# A minibinder against a DUF3368 protein: the Phe126 face

A phenylalanine lies at the heart of this site, on a largely helical surface flanked by arginines and a lysine. The target is a DUF3368 domain-containing protein from Halobacteriales, possibly just one domain of it. All structures and outcomes here are computed predictions, untested by experiment.

Target sequence: MSRIYVGPTAVYSLGQVGELSLLTSFDGDVVVPKPVREASAVEPTVTNLDELLDGDDVRAVTEADADIERAQRLLGEKDVGTAAAVIAGVLARRDSDDRSAVAVVSEDRTVRQMCRGLGAQVTSSFGVVVRATLEDKYLSPRQAKRIVRRIDQHGMHLTGELRERAVGEIGD

Starting binder: SSSEEENKLIEIAETIVESVKDDEDLDDKLIEFEQLGKGSGFIARVLRKGLEELKAGKSKEEVLEILDNMKKN

Modelled complex:
Amino acid sequence: MSRIYVGPTAVYSLGQVGELSLLTSFDGDVVVPKPVREASAVEPTVTNLDELLDGDDVRAVTEADADIERAQRLLGEKDVGTAAAVIAGVLARRDSDDRSAVAVVSEDRTVRQMCRGLGAQVTSSFGVVVRATLEDKYLSPRQAKRIVRRIDQHGMHLTGELRERAVGEIGD
Amino acid sequence: SSSEEENKLIEIAETIVESVKDDEDLDDKLIEFEQLGKGSGFIARVLRKGLEELKAGKSKEEVLEILDNMKKN
């Protein structure tokens, strides 16, 4: 069974538009790193994330300190917005004896590129919406277009400002 | 699926193109959608067209117009 780690930028993007429940359509074990949950500071995302995690379909997880430390060394100065927690999950699953597939949901180009280099599949909040439309048939294309536009309107770009907003550290 | 549905997928691809900073960002998204699944292959083709036009030196606005012209009446 695949493990799917949800990063802070994806939590922000889906959470701001009230679409975190789309994560429950994945065919796999969807998890949010605990540091990602704890760093969430912007409404309506905080409330929406709490509701998601209060259900039975998505849970918060903690990775080992050693994996966190490895992830931090790999990221160096690029370790912002709890990115290390996502990378740590990928490292732990890559080293796993069960050889489970691993995926990441992230908008952060550095995290996406690093996770892909570590062998994870990488998707985004746009990818979540598209999957829910085209593979799961849960959304119509019209619904998908509306959601994607709303995500885009909340400034879903791979920038430092987006990462900082996702964890409540934006100077604006 | 109808031509209306395909047009909506083109509009989704346009939103993705609008969201990226540069051709490197778009290439990153193209890789994602090429790997996502059978249904996303149409979106990946539209994104690839966008990437080709950006690399050819067109502005993002010009690229979005080109992609929008792929829509059917």
């Amino acid at each position: 069974m695949s493990r799917i780690y949800v990063g802070p930028t994806a939590v922000y993007s889906l959470g701001q538009v009230g679409e975190l429940s789309l994560l429950t359509s994945f065919d796999g074990d969807v998890v949010v790193p605990k540091p990602v949950r704890e760093a969430s500071a912007v409404e309506p995302t905080v409330t929406n994330l709490d509701e998601l995690l209060d259900g039975d379909d998505v849970r918060a997880v903690t990775e080992a300190d050693a994996d966190i430390e490895r992830a931090q060394r790999l990221l160096g100065e690029k370790d912002v917005g709890t990115a290390a927690a996502v990378i740590a999950g990928v490292l732990a699953r890559r080293d796993s004896d069960d050889r489970s597939a691993v995926a990441v949901v992230s908008e952060d180009r550095t995290v996406r590129q690093m996770c892909r280099g570590l062998g994870a599949q990488v998707t985004s909040s746009f990818g979540v919406v598209v999957r829910a439309t085209l593979e799961d048939k849960y959304l119509s294309p019209r619904q998908a277009k509306r959601i994607v536009r709303r995500i885009d309107q909340h400034g879903m770009h791979l920038t430092g400002e987006l990462r900082e907003r996702a964890v409540g550290e934006i100077g604006d | 699926s109808s031509s209306e549905e395909e047009n909506k997928l083109i509009e989704i691809a346009e939103t993705i193109v609008e969201s990226v900073k540069d051709d490197e960002d778009l290439d990153d998204k193209l890789i994602e959608f090429e790997q996502l699944g059978k249904g996303s292959g149409f979106i990946a083709r539209v994104l690839r067209k966008g990437l080709e036009e950006l690399k050819a030196g067109k502005s993002k606005e010009e690229v979005l117009e080109i992609l929008d012209n792929m829509k059917k009446n």

The binder has 73 residues, and every higher-numbered residue named here is the target's. Binder helix 1 runs along target Pro141, Lys145 and Val148, while helix 2 covers Arg112, Arg116, Phe126 and Val130. Each trial mutates the parent sequence, meaning the best design so far.

## The basic flanks

The first trial is Lys29Tyr/Arg48Lys, in helices 2 and 3, where neither original residue holds a steady target contact. The variant's predicted effect is to reduce binding relative to the parent sequence. Tyr29 only grazes target Arg112 and Ser124, Lys48 makes no lasting contact, and helix 1 trades a few contacts. Neither mutation can be singled out, and both are dropped.

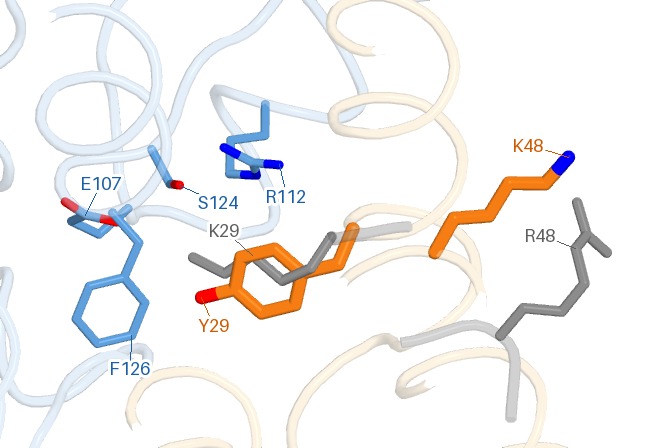
Lys29Tyr/Arg48Lys with target Glu107, Arg112, Ser124 and Phe126; old side chains are gray, new ones orange and target residues blue. Throughout, dashed lines are the polar contacts of just the one model drawn; the description keeps to bonds found in a majority of the models.

Lys8Glu changes a helix 1 lysine that rests on target Pro141, close to the like charge of Lys145. The variant is predicted to bind better and becomes the parent sequence. Glu8 packs against Pro141, Arg142 and Lys145 and forms salt bridges with the last two, while binder Glu11 gains one with Arg149. The likely benefit is removing a positive charge from a positive patch while still covering it.

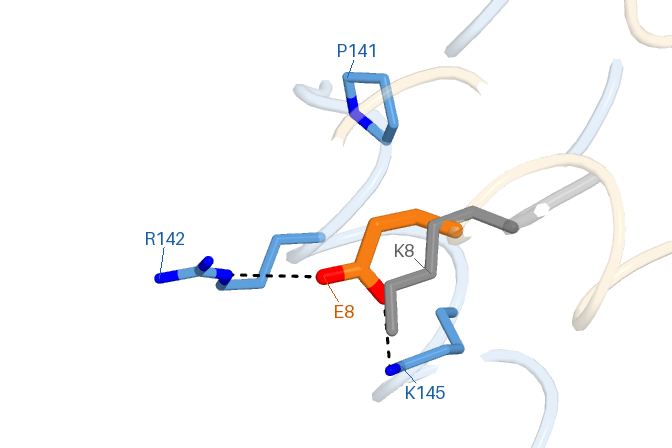
Lys8Glu with target Pro141, Arg142 and Lys145.

Asp25Glu lengthens a helix 2 acid that just brushes target Arg109. The variant loses heavily on predicted affinity and is discarded. No reliable binding pose emerges, and so slight an original contact does not explain why.

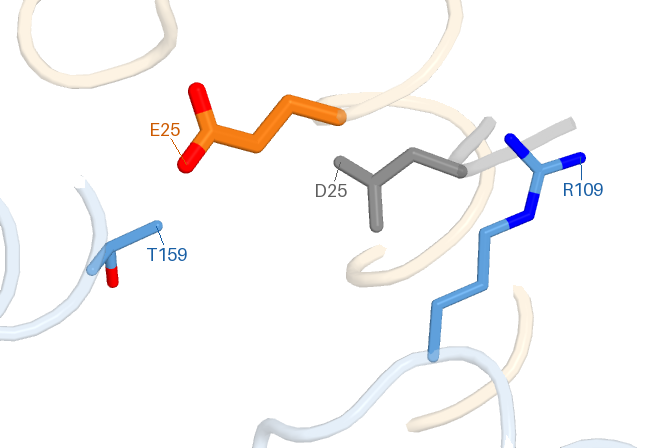
Asp25Glu with target Arg109 and Thr159.

## Around Phe126 and its neighbors

Ser40Ala removes a hydroxyl from a helix 3 position with no steady target contact. Of the two designs, the better predicted binder is the parent sequence, which stays. The variant adopts a different pose, with a backbone hydrogen bond from Ala40 to target Leu74, so the loss may reflect the changed placement more than local chemistry.

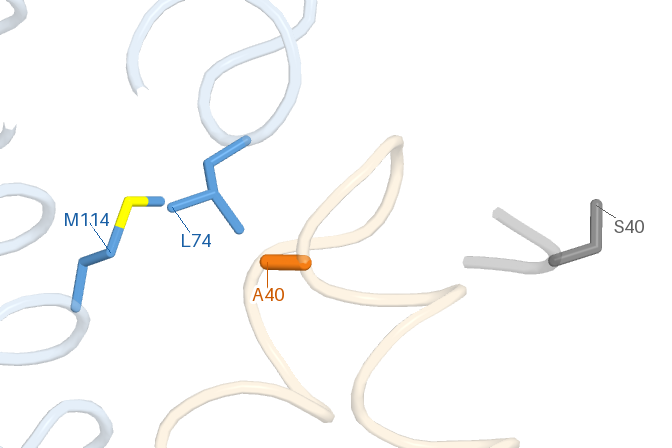
Ser40Ala with target Leu74 and Met114, the old binder laid onto the new pose.

Thr15Ala/Lys29Tyr alters a helix 1 threonine lying against target Val148 and Asp152, along with the unengaged Lys29. The pair is neutral for predicted affinity and is not kept. Ala15 retains only glancing contacts, whereas Tyr29 packs against Arg112, Ser124 and Phe126 and hydrogen-bonds to Glu107. A loss and a gain may be cancelling.

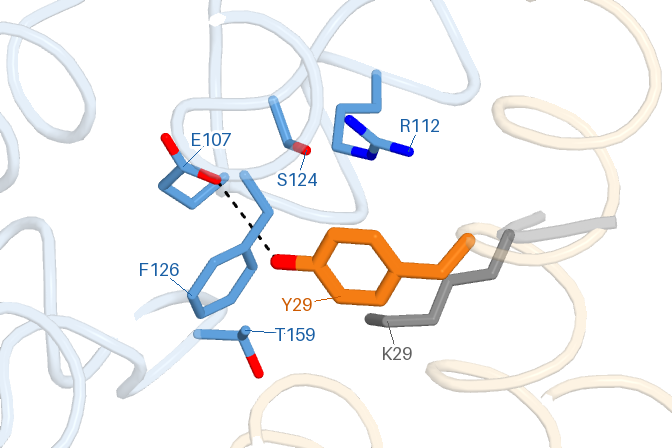
Lys29Tyr with target Glu107, Arg112, Ser124 and Phe126.

Next, Thr15Ala is examined alone, again at the contact with Val148 and Asp152. Predicted binding is diminished, and Thr15 stays. Alanine scarcely reaches Val148, so the threonine's extra bulk probably matters. This also suggests that Tyr29 compensates for it in the preceding trial.

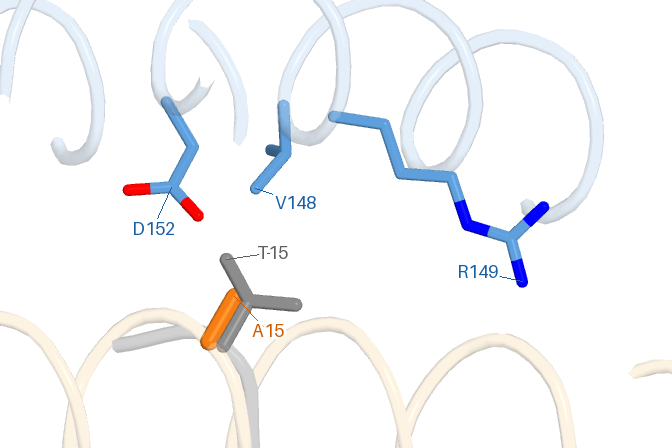
Thr15Ala with target Val148, Arg149 and Asp152.

Glu24Asp shortens a helix 2 acid that forms a salt bridge with target Arg109 and a hydrogen bond with Gln113. It does essentially nothing to predicted binding and is set aside. Asp24 loses both interactions and only skims Arg109, which suggests these polar contacts contribute little.

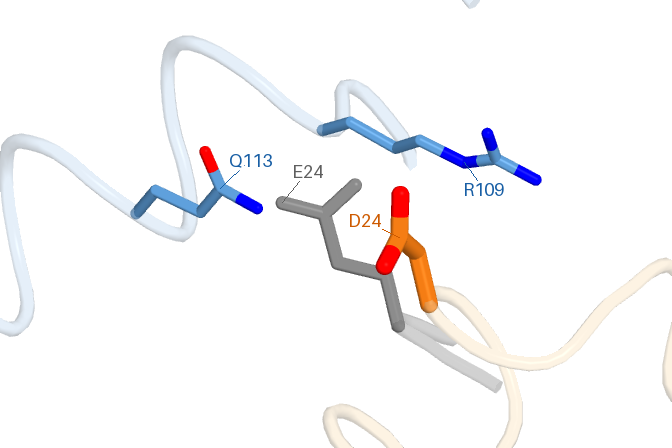
Glu24Asp with target Arg109 and Gln113.

Lys29Tyr/Ser40Ala combines mutations at two positions that lack steady target contacts. The variant is expected to bind better than the parent sequence and replaces it. Tyr29 lies against Ser124 and Phe126, Ala40 lightly touches Val130 and Leu134, and binder Leu9 moves from Pro141 to Leu134. Added aromatic packing is a plausible cause, and Ser40Ala alone is unfavorable, but Tyr29 is never tested alone, so the credit belongs to the pair.

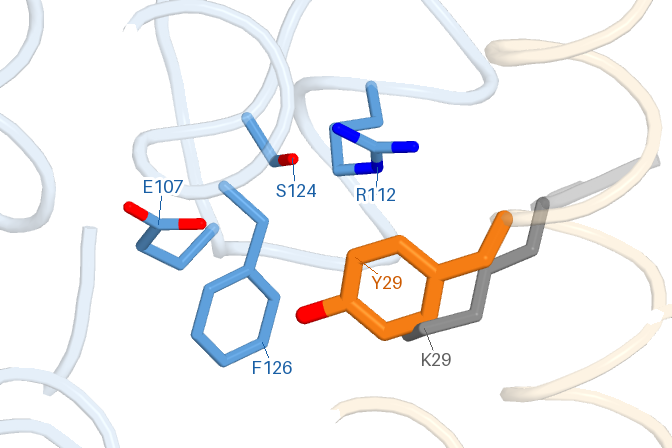
Lys29Tyr with target Glu107, Arg112, Ser124 and Phe126.

Glu11Tyr/Ser19Arg changes two helix 1 residues: Glu11 forms salt bridges with target Lys145 and Arg149, and Ser19 sits against Phe126. The variant loses by a wide margin on predicted affinity and is rejected. It has no dependable pose. Lost charge pairing or crowding by the long arginine could be responsible, and the trial cannot separate them.

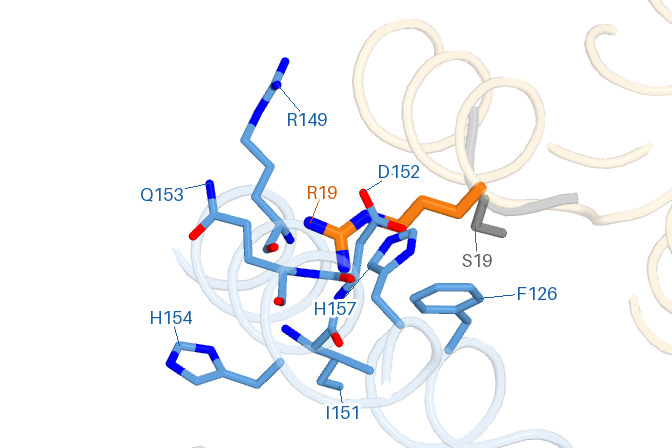
Ser19Arg with target Phe126, Arg149, Asp152 and His157, the variant laid onto the earlier design's pose.

## The arginine cluster and helix 1

Asp25Glu returns in the current parent sequence, where Asp25 forms a salt bridge with target Arg109. Neither design is the better predicted binder, so Asp25 stays. Glu25 keeps the bridge. The earlier collapse therefore seems tied to that sequence background and is no general rule about glutamate here.

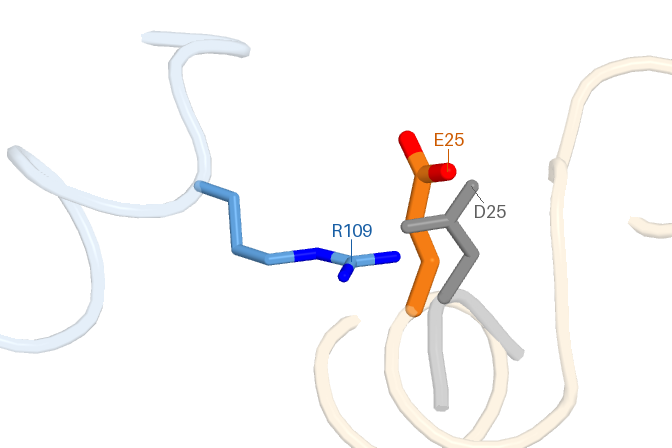
Asp25Glu with target Arg109.

Asp25Glu/Lys38Pro changes the same Arg109 partner and a helix 3 lysine with no steady contact. The combination is neutral for computed affinity and is not adopted. Glu25 now only grazes Arg109, Pro38 brushes Glu135, and binder Glu4 loses its salt bridge to Arg142. Binder Ile43 gains packing on Leu134, so either these changes offset or each matters little.

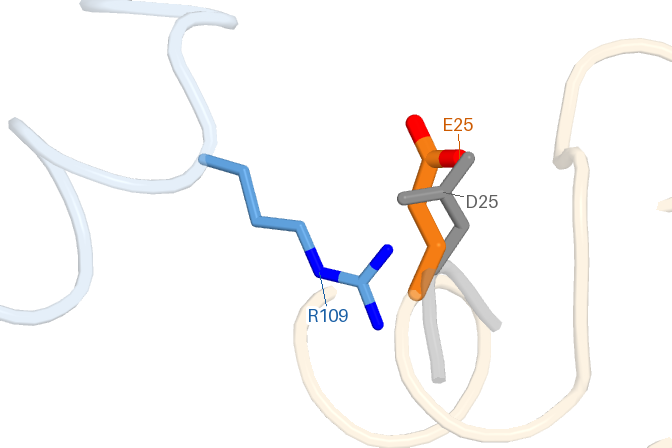
Asp25Glu with target Arg109.

Glu8Leu/Asp25Glu is examined next, at the residues that pair with target Arg142 and Lys145, and with Arg109, respectively. Predicted binding is unaffected, and the parent sequence stays. Glu25 keeps its bridge, while Leu8 gives up both of Glu8's but still covers Pro141, Arg142 and Lys145. Packing apparently suffices there.

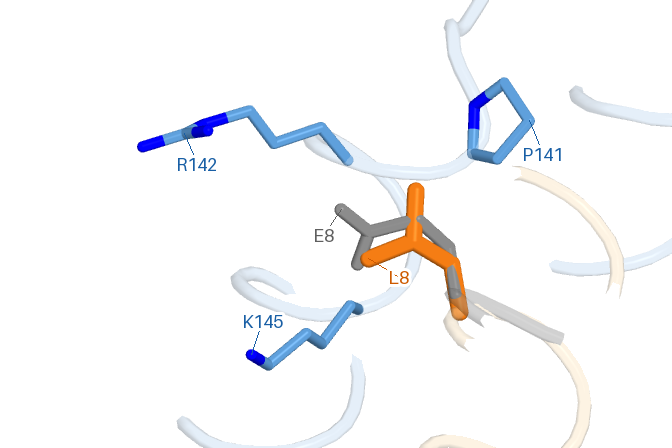
Glu8Leu with target Pro141, Arg142 and Lys145.

Ser19Asp/Asp28Asn adds a charge beside target Phe126 and removes the helix 2 charge that pairs with Arg112 and Arg116. The modelled effect is to reduce binding, so both are dropped. Asp19 still meets Phe126 but sits near the like charge of Asp152, and Asn28 offers the arginines hydrogen bonds in place of salt bridges. Either electrostatic change could account for the loss.

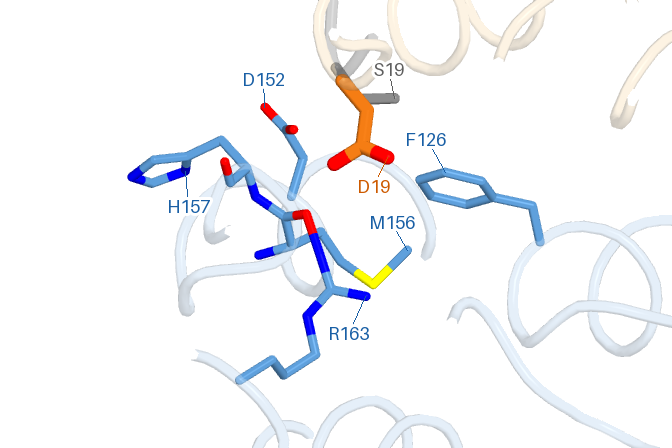
Ser19Asp with target Phe126, Asp152 and His157.

Ser19Ala/Ile31Val trims the residues lying against target Phe126 and, from helix 2, Arg116. The variant is predicted to bind about the same and is not kept. Both contacts survive, suggesting that neither the serine hydroxyl nor isoleucine's extra carbon is essential.

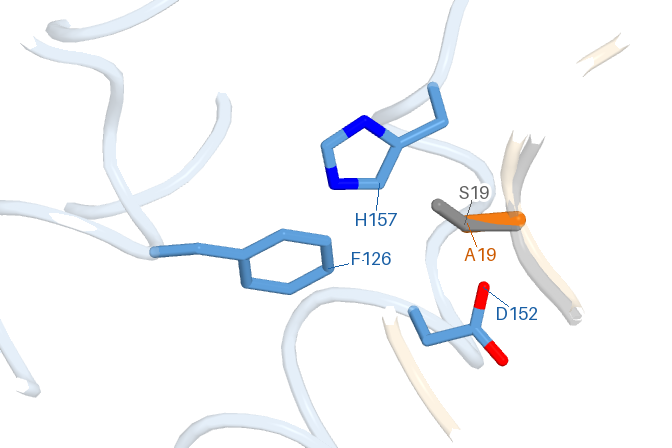
Ser19Ala with target Phe126, Asp152 and His157.

## The rim and the Pro141 patch

Lys38Pro is tried alone, at a position with no steady target contact. It ties with the parent sequence on predicted affinity and is left out. Pro38 also stays clear of the target, and its place near the start of helix 3 may explain why proline is tolerated.

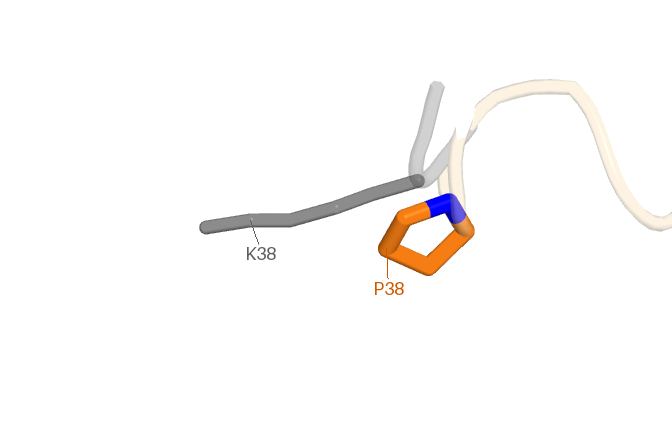
Lys38Pro, with no target residue close enough to be drawn.

Glu8Gly removes the side chain that covers target Pro141 and pairs with Arg142 and Lys145. The better predicted binder is the parent sequence, so Glu8 stays. Gly8 holds no steady contact. Lost packing probably contributes, and glycine may also weaken helix 1.

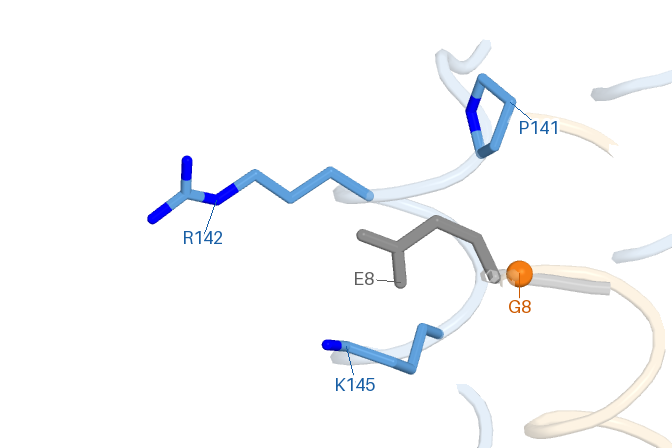
Glu8Gly with target Pro141, Arg142 and Lys145.

Glu8Leu, now alone, puts a nonpolar side chain at the same contacts. The substitution is neutral for predicted affinity and is not adopted. Leu8 packs against all three target residues without salt bridges. Taken together, the four residues seen here suggest that position 8 needs bulk without positive charge, and that an acid is optional.

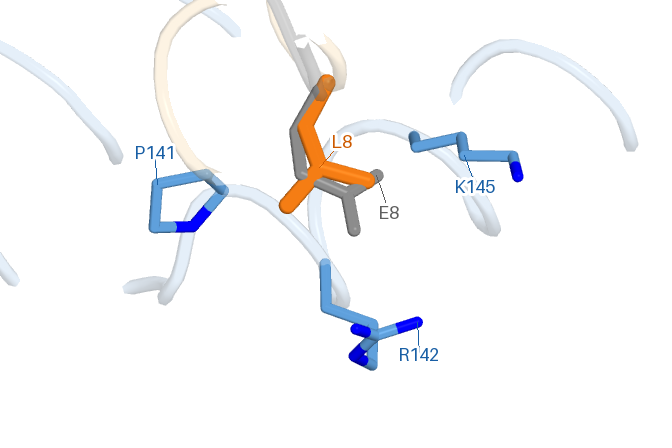
Glu8Leu with target Pro141, Arg142 and Lys145.

Lys21Glu reverses a charge in the loop between helices 1 and 2, where the lysine has no steady contact. Computed binding is unaffected, and Lys21 stays. Glu21 only brushes target Arg109, His157, Leu158 and Thr159, probably too lightly to matter.

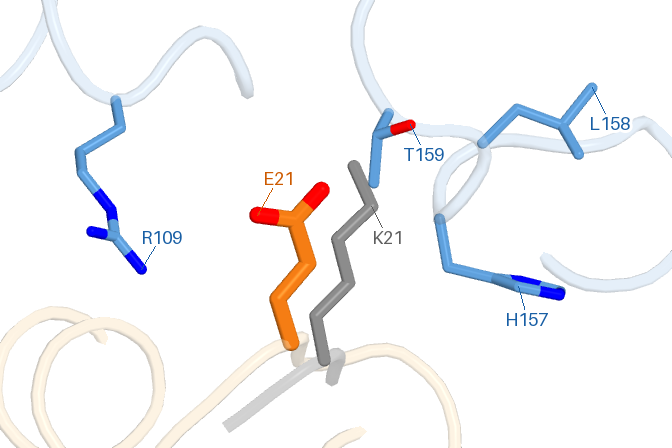
Lys21Glu with target Arg109, His157, Leu158 and Thr159.

## The whole interface

The best design carries Lys8Glu/Lys29Tyr/Ser40Ala. It is predicted to bind better than the starting binder, with a confidently modelled interface.

Final binder: SSSEEENELIEIAETIVESVKDDEDLDDYLIEFEQLGKGAGFIARVLRKGLEELKAGKSKEEVLEILDNMKKN

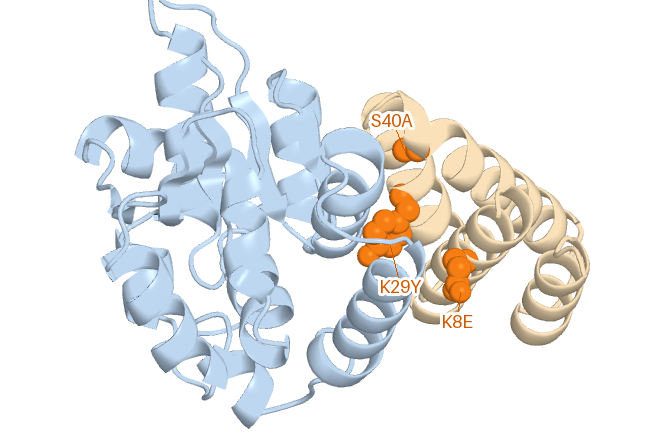
The final complex, with the target pale blue, the binder pale orange and side chains that differ from the start as orange spheres.

The predictions favor a packed center with acids on its flanks. Binder Ile16, Phe33, Leu36 and Ile43 cover target Phe126 and Val130, and Ile12 meets Ala144 and Val148, though none of these is varied. Tyr29 extends the cover of Phe126 and is favored together with Ala40. Position 15 does better with threonine than alanine against Val148, and position 19 accepts small, neutral serine or alanine.

On the flanks, position 8 suits glutamate or leucine over lysine or glycine. Glu11 pairs with target Lys145 and Arg149, Asp28 with Arg112 and Arg116, and Glu32 with Arg112. Keeping Glu11 and Asp28 and avoiding charge at position 19 is prudent, although that evidence comes from double mutations. The acids facing Arg109 appear more forgiving, with Asp25Glu tolerated only in the later background, and the mutations tried at positions 21 and 38 bring no predicted gain.